Q: The target is the bacterial small ribosomal subunit protein bS20: MASSEEKRYQQSVKRHDRNQSVKSRLKTTIKKVIAATEAKDPAATETELRLAASELQKAGRKRILHPNTASRRVARLSRLVQKSKSAAVSA

The starting binder, our first reference, is: SEEEEEEAYNIILNLRRARREFVERRRRGGGSRRDFRLARQRLEIAIMHFEIIKDFYEDDDEDNPARRQAIRELRRAREFLERLLEELRRRQ

A model of the two together, with the target as the first chain:
Amino acid sequence: MASSEEKRYQQSVKRHDRNQSVKSRLKTTIKKVIAATEAKDPAATETELRLAASELQKAGRKRILHPNTASRRVARLSRLVQKSKSAAVSA
Amino acid sequence: SEEEEEEAYNIILNLRRARREFVERRRRGGGSRRDFRLARQRLEIAIMHFEIIKDFYEDDDEDNPARRQAIRELRRAREFLERLLEELRRRQ
């Protein structure tokens, strides 16, 4: 039968892979917010911000990210969106 | 990876463009308050992009050589960013 150490190691590898997969999806989601601000598309920017904030808050609740890290990243994205709206008003 | 290097390179280009725009408006000796505000906002947005992307690289596996290269590019971008922030503060 497999040793306890071997089982523990394989479980830690599975958890690491799942967390990295979630972090990779978070990175993609956040990049969509950035891309929308660069495209100067306010409707897409608001939609992508809402989605990214939801995913970040979820990851914080599940402790995939520390909750303080999740909150900080939501705040940074919100500030980015607000600044890009102000810049987009100019001609 | 190549994607991480491209992201770092694009952040540096955006920061350099924002700085160049700001310096050029000042050199022409007549940028309006609106033009100065716009150049500052573009630089602040570029800074926020850098901070958001930097957070991802800090979470990555330390033993990846592509990660090491991306961190070097980010360090250079951060140093450049700090110089630009100092210049903006002095001009207020």

A: Every structure and outcome here is a computed prediction, with no experimental test behind it.

Q: What happens with aspartate in place of the binder's Phe56 and phenylalanine in place of Asp59?

A: The pair is predicted to destabilize the complex, leaving no reliable pose. In the reference, these second-helix residues do different jobs: Phe56 packs against the target's Leu26, Lys27 and Ile30, while Asp59 forms a salt bridge with its Arg73. The swap plausibly mismatches both sites, putting a charge beside hydrophobic side chains and taking one away from the arginine.

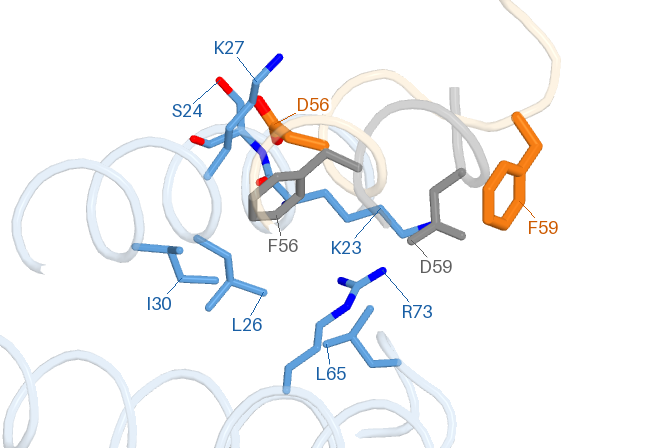
Aspartate at 56 and phenylalanine at 59, overlaid on the earlier pose near the target's Ile30 and Arg73, with old side chains gray, new ones orange and target residues blue. The close-ups each come from a single predicted structure, whose polar contacts are dashed; the discussion ignores those that don't recur across predictions.

Q: What about glutamine in place of Leu38 and alanine in place of Gln41?

A: Together they are predicted to stabilize the complex, and this design becomes the reference. Both sit at the interface's edge on the second helix. Leu38 grazes the target's Ala87 and Ser90, whereas glutamine grazes Ala91; position 41 stays lightly against Ala87 and now brushes Lys83. Such faint contacts do not explain the gain.

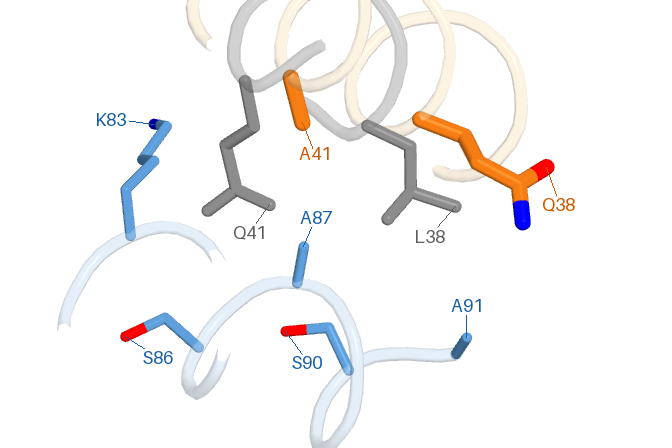
Glutamine at 38 and alanine at 41, near the target's Lys83, Ala87 and Ala91.

Q: And isoleucine in place of Phe56?

A: This mutation is predicted to stabilize the complex and is carried forward. Isoleucine still rests against the target's Lys27 and Ile30, although it no longer reaches Leu26, and the binder's Asp55 stops packing on Arg73. A smaller hydrophobic side chain may simply fit better than the ring.

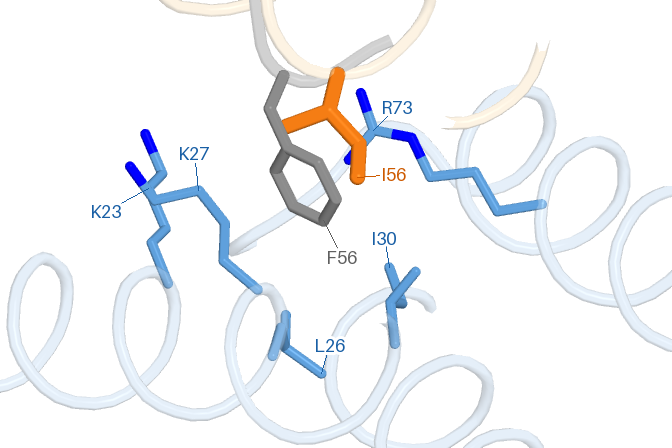
Isoleucine replacing Phe56, beside the target's Leu26, Lys27 and Ile30.

Q: How about asparagine in place of Gln38 and phenylalanine in place of Met48?

A: They are predicted to destabilize the complex greatly, and no dependable pose emerges. Gln38 only skims the target's Ala91, but Met48 lies against its Leu80 and Lys83. A rigid ring may fit poorly where flexible methionine can adapt, though the two mutations cannot be judged separately.

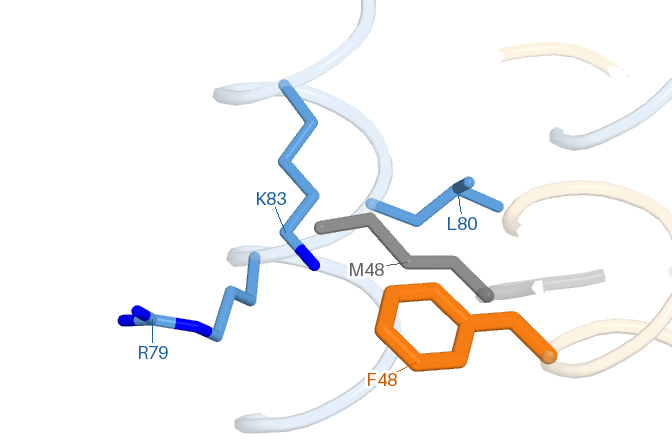
Phenylalanine replacing Met48, near the target's Arg79, Leu80 and Lys83.

Q: What of methionine in place of Ala41 and glutamate in place of Asp55?

A: The design is predicted to destabilize the complex, so the reference stands. Methionine packs on the target's Ser86 and Ala87, where alanine makes only light contact, and the binder's Met48 gains contact with Arg79. Glutamate keeps aspartate's salt bridge and backbone hydrogen bond to the target's Arg73, while trading Arg72 for Arg76. Nothing here clearly accounts for the loss.

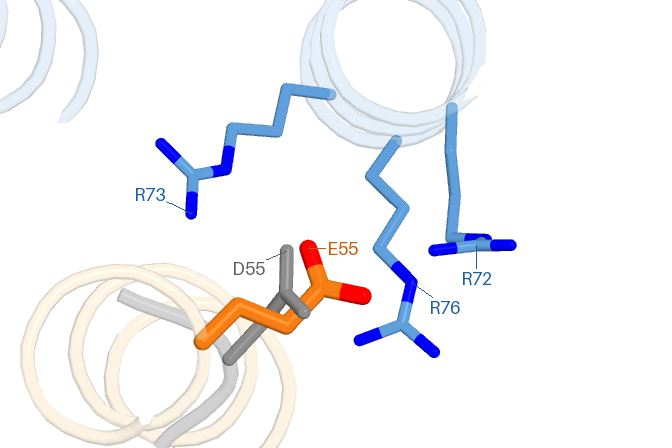
Glutamate replacing Asp55, beside the target's Arg72, Arg73 and Arg76.

Q: And histidine in place of Glu7, with lysine in place of Ile56?

A: That combination is predicted to destabilize the complex severely, with no trustworthy pose. Glu7, on the first helix, ordinarily forms a salt bridge with the target's Lys31, and Ile56 packs against Lys27 and Ile30. Removing an acid and adding a positive charge to a hydrophobic contact probably both suit this lysine-rich surface poorly.

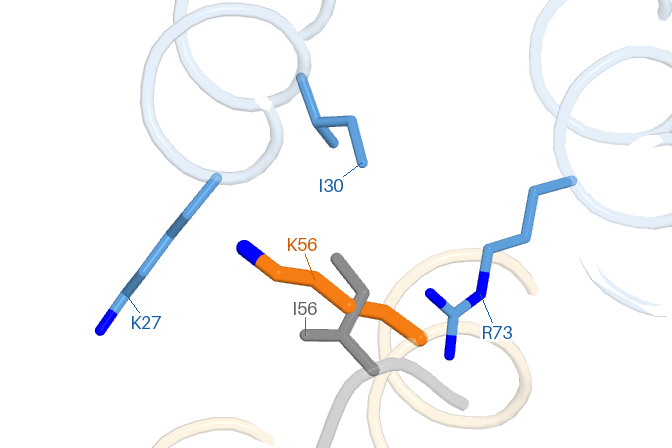
Lysine replacing Ile56, near the target's Lys27, Ile30 and Arg73.

Q: What follows from alanine in place of Leu15, valine in place of Ile45 and lysine in place of Ala46?

A: Predicted stability stays about the same, and the reference is kept. Position 15 has no lasting target contact either way. Valine retains the target's Lys83 but loses Ser84, while the lysine creates a salt bridge to its Glu38. The binder's Ala41 settles onto Ala87, and its Glu7 stops packing on Lys31. These gains and losses may cancel.

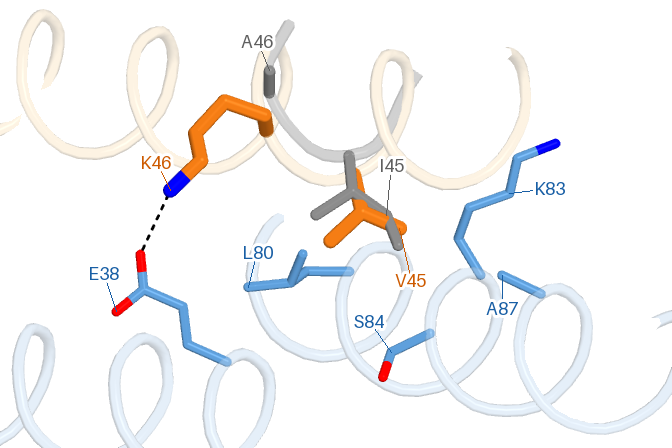
Valine at 45 and lysine at 46, near the target's Glu38, Lys83 and Ser84.

Q: What about arginine in place of both Glu6 and Glu79, and isoleucine in place of Leu84?

A: The three are predicted to stabilize the complex, giving a new reference. Position 6 is on the binder's first helix and the others on its third, and none touches the target steadily before or after. Contacts offer no explanation; an effect on the binder's own fold is possible.

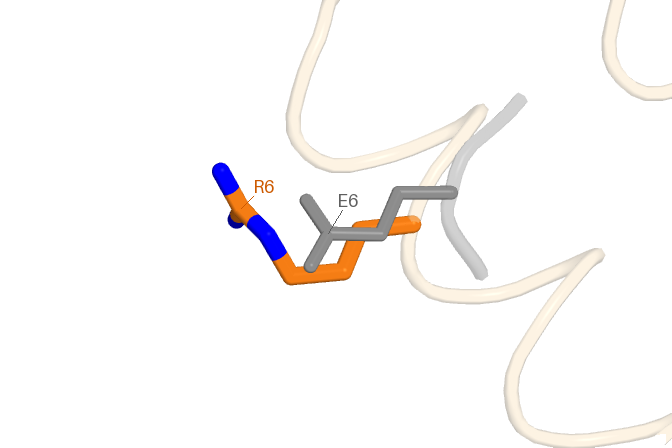
Arginine replacing Glu6, with no target residue near enough to draw.

Q: And glutamine in place of Ile45, with alanine in place of Asp55?

A: These are predicted to destabilize the complex sharply, and the pose becomes uncertain. In the reference, Ile45 packs on the target's Lys83 and Ser84, and Asp55 pairs with its Arg72 and Arg73. Making the first polar and the second uncharged probably weakens two separate holds at once.

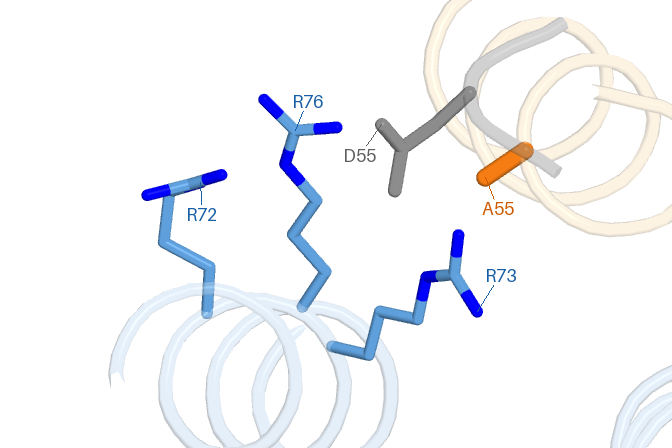
Alanine replacing Asp55, near the target's Arg72, Arg73 and Arg76.

Q: How does the binder fare with leucine in place of Ala41, glycine in place of Asp55 and glutamine in place of Glu62?

A: The complex is predicted to be about as stable, but in a different pose, and the design is not adopted. Position 41 moves from the target's Lys83 and Ala87 to pack on Thr37, Leu77 and Val81. Glycine lacks aspartate's arginine salt bridges and just brushes the target's Ile64 and Leu65, while loop position 62 loses its hydrogen bond to His16. This says little about whether the original pose can spare Asp55.

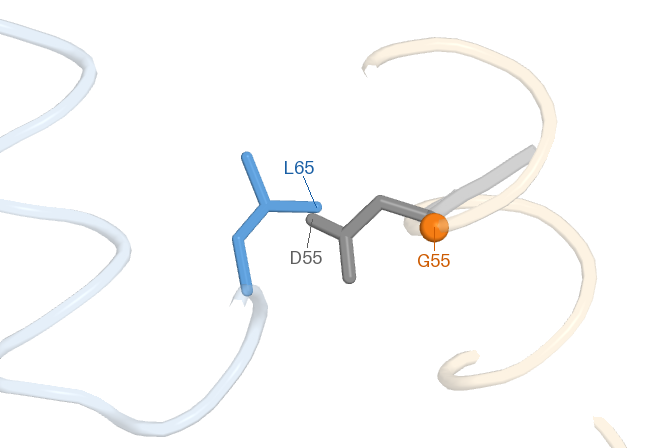
Glycine replacing Asp55 near the target's Leu65, with the old binder overlaid on the new pose.

Q: What about lysine in place of His49 and glutamate in place of Asp55?

A: This pairing is predicted to stabilize the complex and becomes the reference. Like histidine, lysine packs on the target's Ile34 and Leu80, but it gives up a hydrogen bond to Thr37 and gains a salt bridge to Glu38. Glutamate pairs with Arg72 and Arg76 instead of Arg72 and Arg73. The binder's Ile52 also gains contact with the target's Leu77, and its Arg42 no longer sits near the like-charged Lys40. Lysine's long carbon chain and positive tip seem well matched here, though the credit cannot be divided.

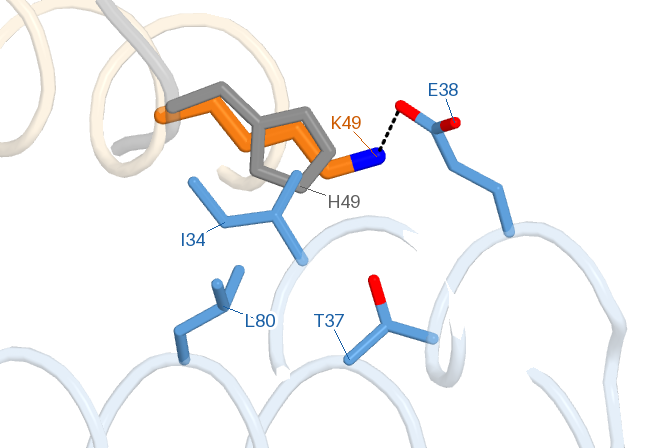
Lysine replacing His49, among the target's Ile34, Thr37, Glu38 and Leu80.

Q: And aspartate in place of both Glu7 and Glu55?

A: Shortening the two acids is predicted to destabilize the complex. Position 7 keeps its contacts with the target's Lys31, which also gains a salt bridge from the binder's Glu3. Asp55 retains the target's Arg72 and Arg76 and adds a salt bridge and backbone hydrogen bond to Arg73. The contacts do not explain the decline, and extra salt bridges evidently guarantee nothing.

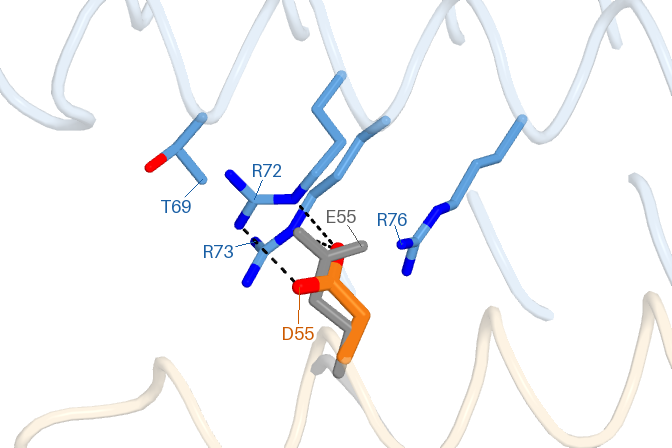
Aspartate replacing Glu55, beside the target's Arg72, Arg73 and Arg76.

Q: What does histidine in place of Tyr57 do?

A: It is predicted to destabilize the complex. Tyrosine only grazes the target's Lys31, and histidine grazes Lys27 and Lys31. However, three salt bridges disappear elsewhere: the binder's Glu4, Asp59 and Asp61 lose the target's Lys27, Arg73 and Lys23, respectively. Tyrosine may therefore help hold the surrounding binder in position.

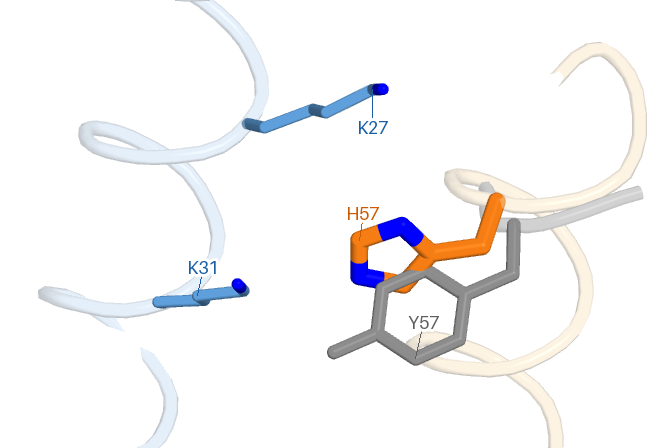
Histidine replacing Tyr57, near the target's Lys27 and Lys31.

Q: How about asparagine in place of Glu51 and threonine in place of Ile52?

A: They are predicted to destabilize the complex markedly. Position 51 skims the target's Arg76 either way. Ile52, midway along the second helix, packs on the target's Arg76, Leu77 and Leu80, whereas threonine packs only on Ile34. The smaller, more polar side chain probably leaves the leucines poorly covered.

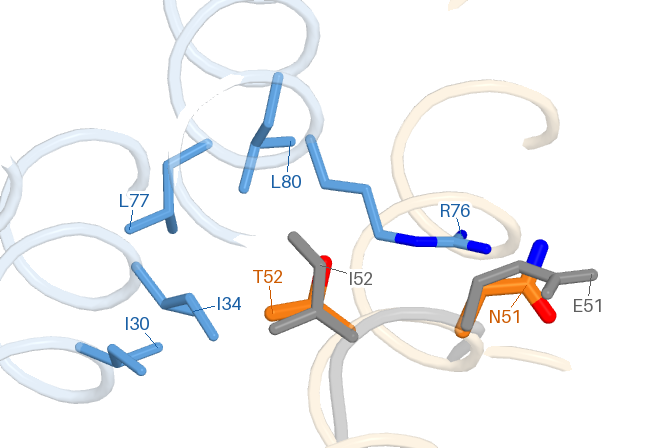
Asparagine at 51 and threonine at 52, near the target's Ile34, Arg76, Leu77 and Leu80.

Q: And asparagine in place of Glu7, with histidine in place of Glu44?

A: Replacing these acids is predicted to destabilize the complex. Asparagine hardly reaches the target's Lys31, and histidine still packs on its Lys83, but both of the glutamates' salt bridges are gone. That suggests charge matters at one or both sites.

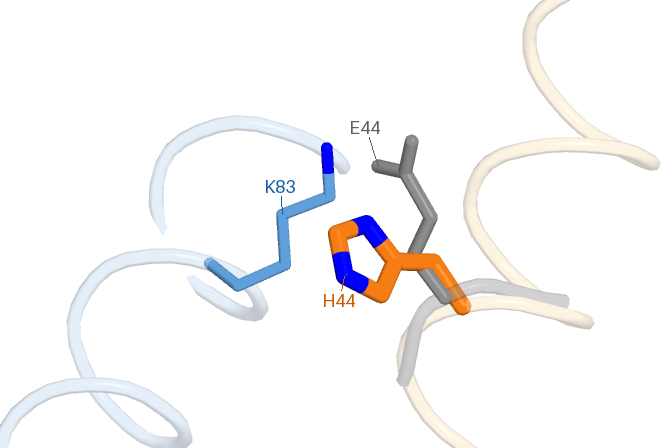
Histidine replacing Glu44, beside the target's Lys83.

Q: What about threonine in place of Ile52 and tyrosine in place of Asp59?

A: This design is predicted to destabilize the complex substantially. Threonine again exchanges the target's Arg76, Leu77 and Leu80 for Ile34. Tyrosine finds no steady partner where aspartate pairs with Arg73, and the binder's Asp61 loses the target's Lys23. The repeated pattern points toward position 52, although the missing salt bridges may contribute.

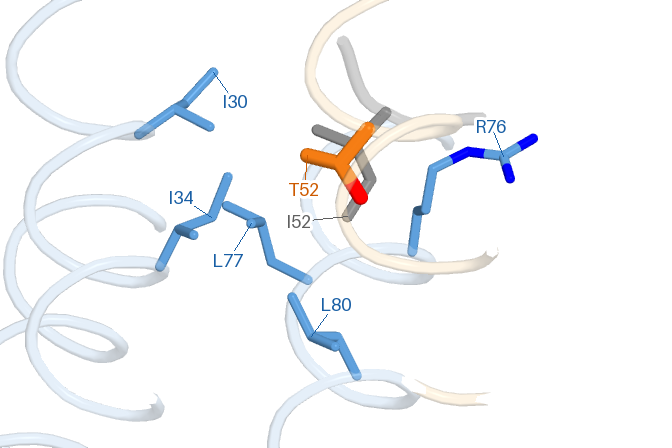
Threonine replacing Ile52, near the target's Ile34, Leu77 and Leu80.

Q: And valine in place of Ile12?

A: It is predicted to leave stability essentially unchanged, so the reference remains. Neither side chain at this first-helix position makes lasting contact with the target, which fits the neutral result.

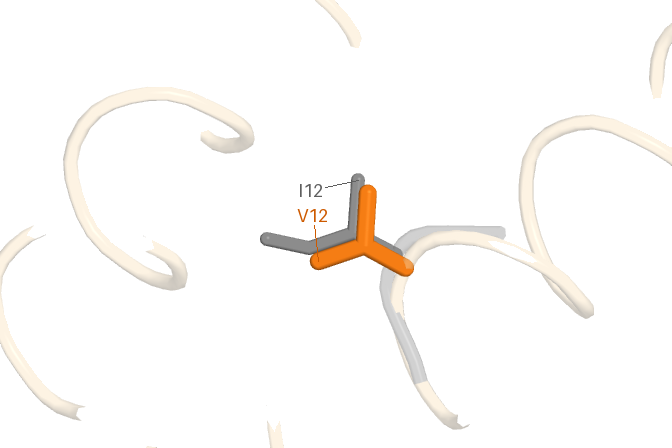
Valine replacing Ile12, with no target residue close enough to show.

Q: What comes of tryptophan in place of Glu51 and glutamine in place of Ile56?

A: The two are predicted to destabilize the complex. Despite its bulk, tryptophan only brushes the target's Arg76, as glutamate does. Ile56 in this reference packs on the target's Lys27, Ile30 and Arg73, but glutamine keeps only Lys27. Lost hydrophobic contact is a plausible cause, even though the binder's Glu3 gains a salt bridge to Lys31.

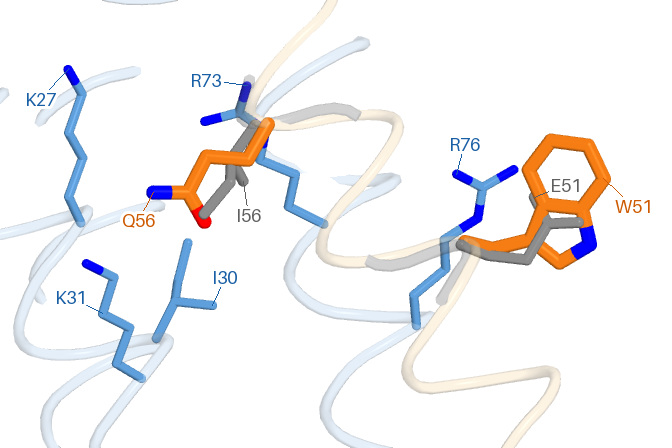
Tryptophan at 51 and glutamine at 56, near the target's Lys27, Ile30, Arg73 and Arg76.

Q: And valine in place of Glu7, with glutamine in place of Ile52?

A: These mutations are predicted to destabilize the complex heavily. Valine loses glutamate's hold on the target's Lys31, and glutamine keeps Leu77 but loses Arg76 and Leu80. A new backbone hydrogen bond between the binder's Glu55 and the target's Arg73 apparently cannot make up for the missing charge pair and packing.

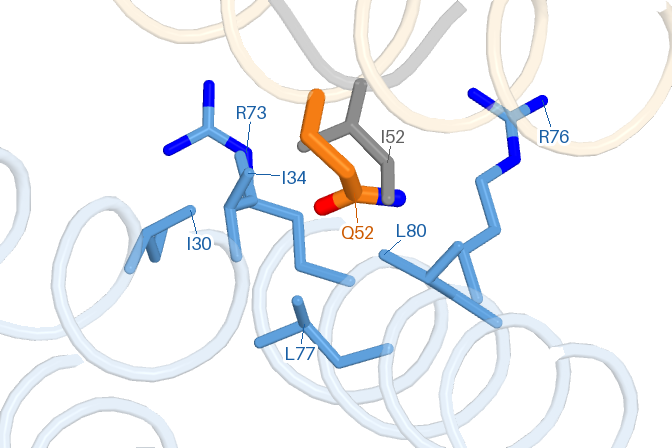
Glutamine replacing Ile52, near the target's Arg76, Leu77 and Leu80.

Q: Which design is best overall?

A: The current reference, which is predicted to stabilize the complex greatly relative to the start and has a confidently modelled interface. It carries Arg6, Gln38, Ala41, Lys49, Glu55, Ile56, Arg79 and Ile84.

Its sequence is: SEEEEREAYNIILNLRRARREFVERRRRGGGSRRDFRQARARLEIAIMKFEIIKEIYEDDDEDNPARRQAIRELRRARRFLERILEELRRRQ

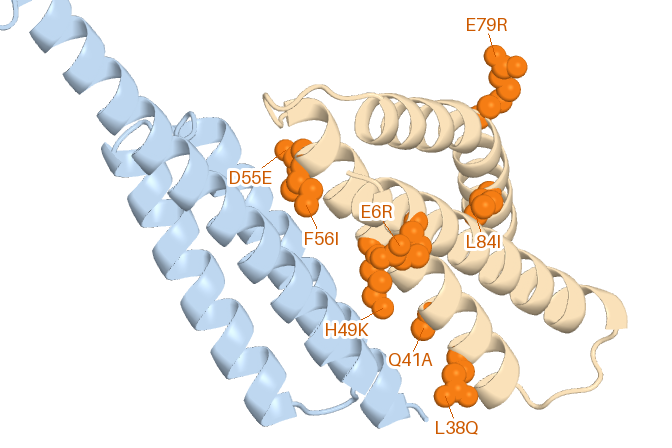
The whole final complex, with the target pale blue, the binder pale orange and side chains that differ from the start as orange spheres.

Q: What does this target want from a binder?

A: The predictions favor a hydrophobic stripe along the binder's second helix, flanked by acids. Ile52 meets the target's Leu77 and Leu80, Ile53 its Ile34, and Ile45 and Met48 the surface around its Leu80 and Lys83. At binder position 56, facing the target's Ile30, isoleucine is preferred to phenylalanine. Lysine appears to suit position 49, where it can cover hydrophobic residues and reach the target's Glu38.

Around that stripe, the favored design pairs acids with the target's positive residues: Glu4 and Asp60 with Lys27, Glu7 with Lys31, Glu44 with Lys83, Glu55 with Arg72 and Arg76, Asp59 with Arg73, and Asp61 with Lys23. The binder's Tyr57 is also worth keeping despite its slight contact.

The predictions argue against polar or charged residues at binder positions 52 and 56, glutamine at 45, phenylalanine at 48, and stripping the acids from 7, 44, 55 or 59. Those warnings come from combined mutations, so they are firmest where the pattern recurs, as it does for hydrophobic side chains at 52 and 56.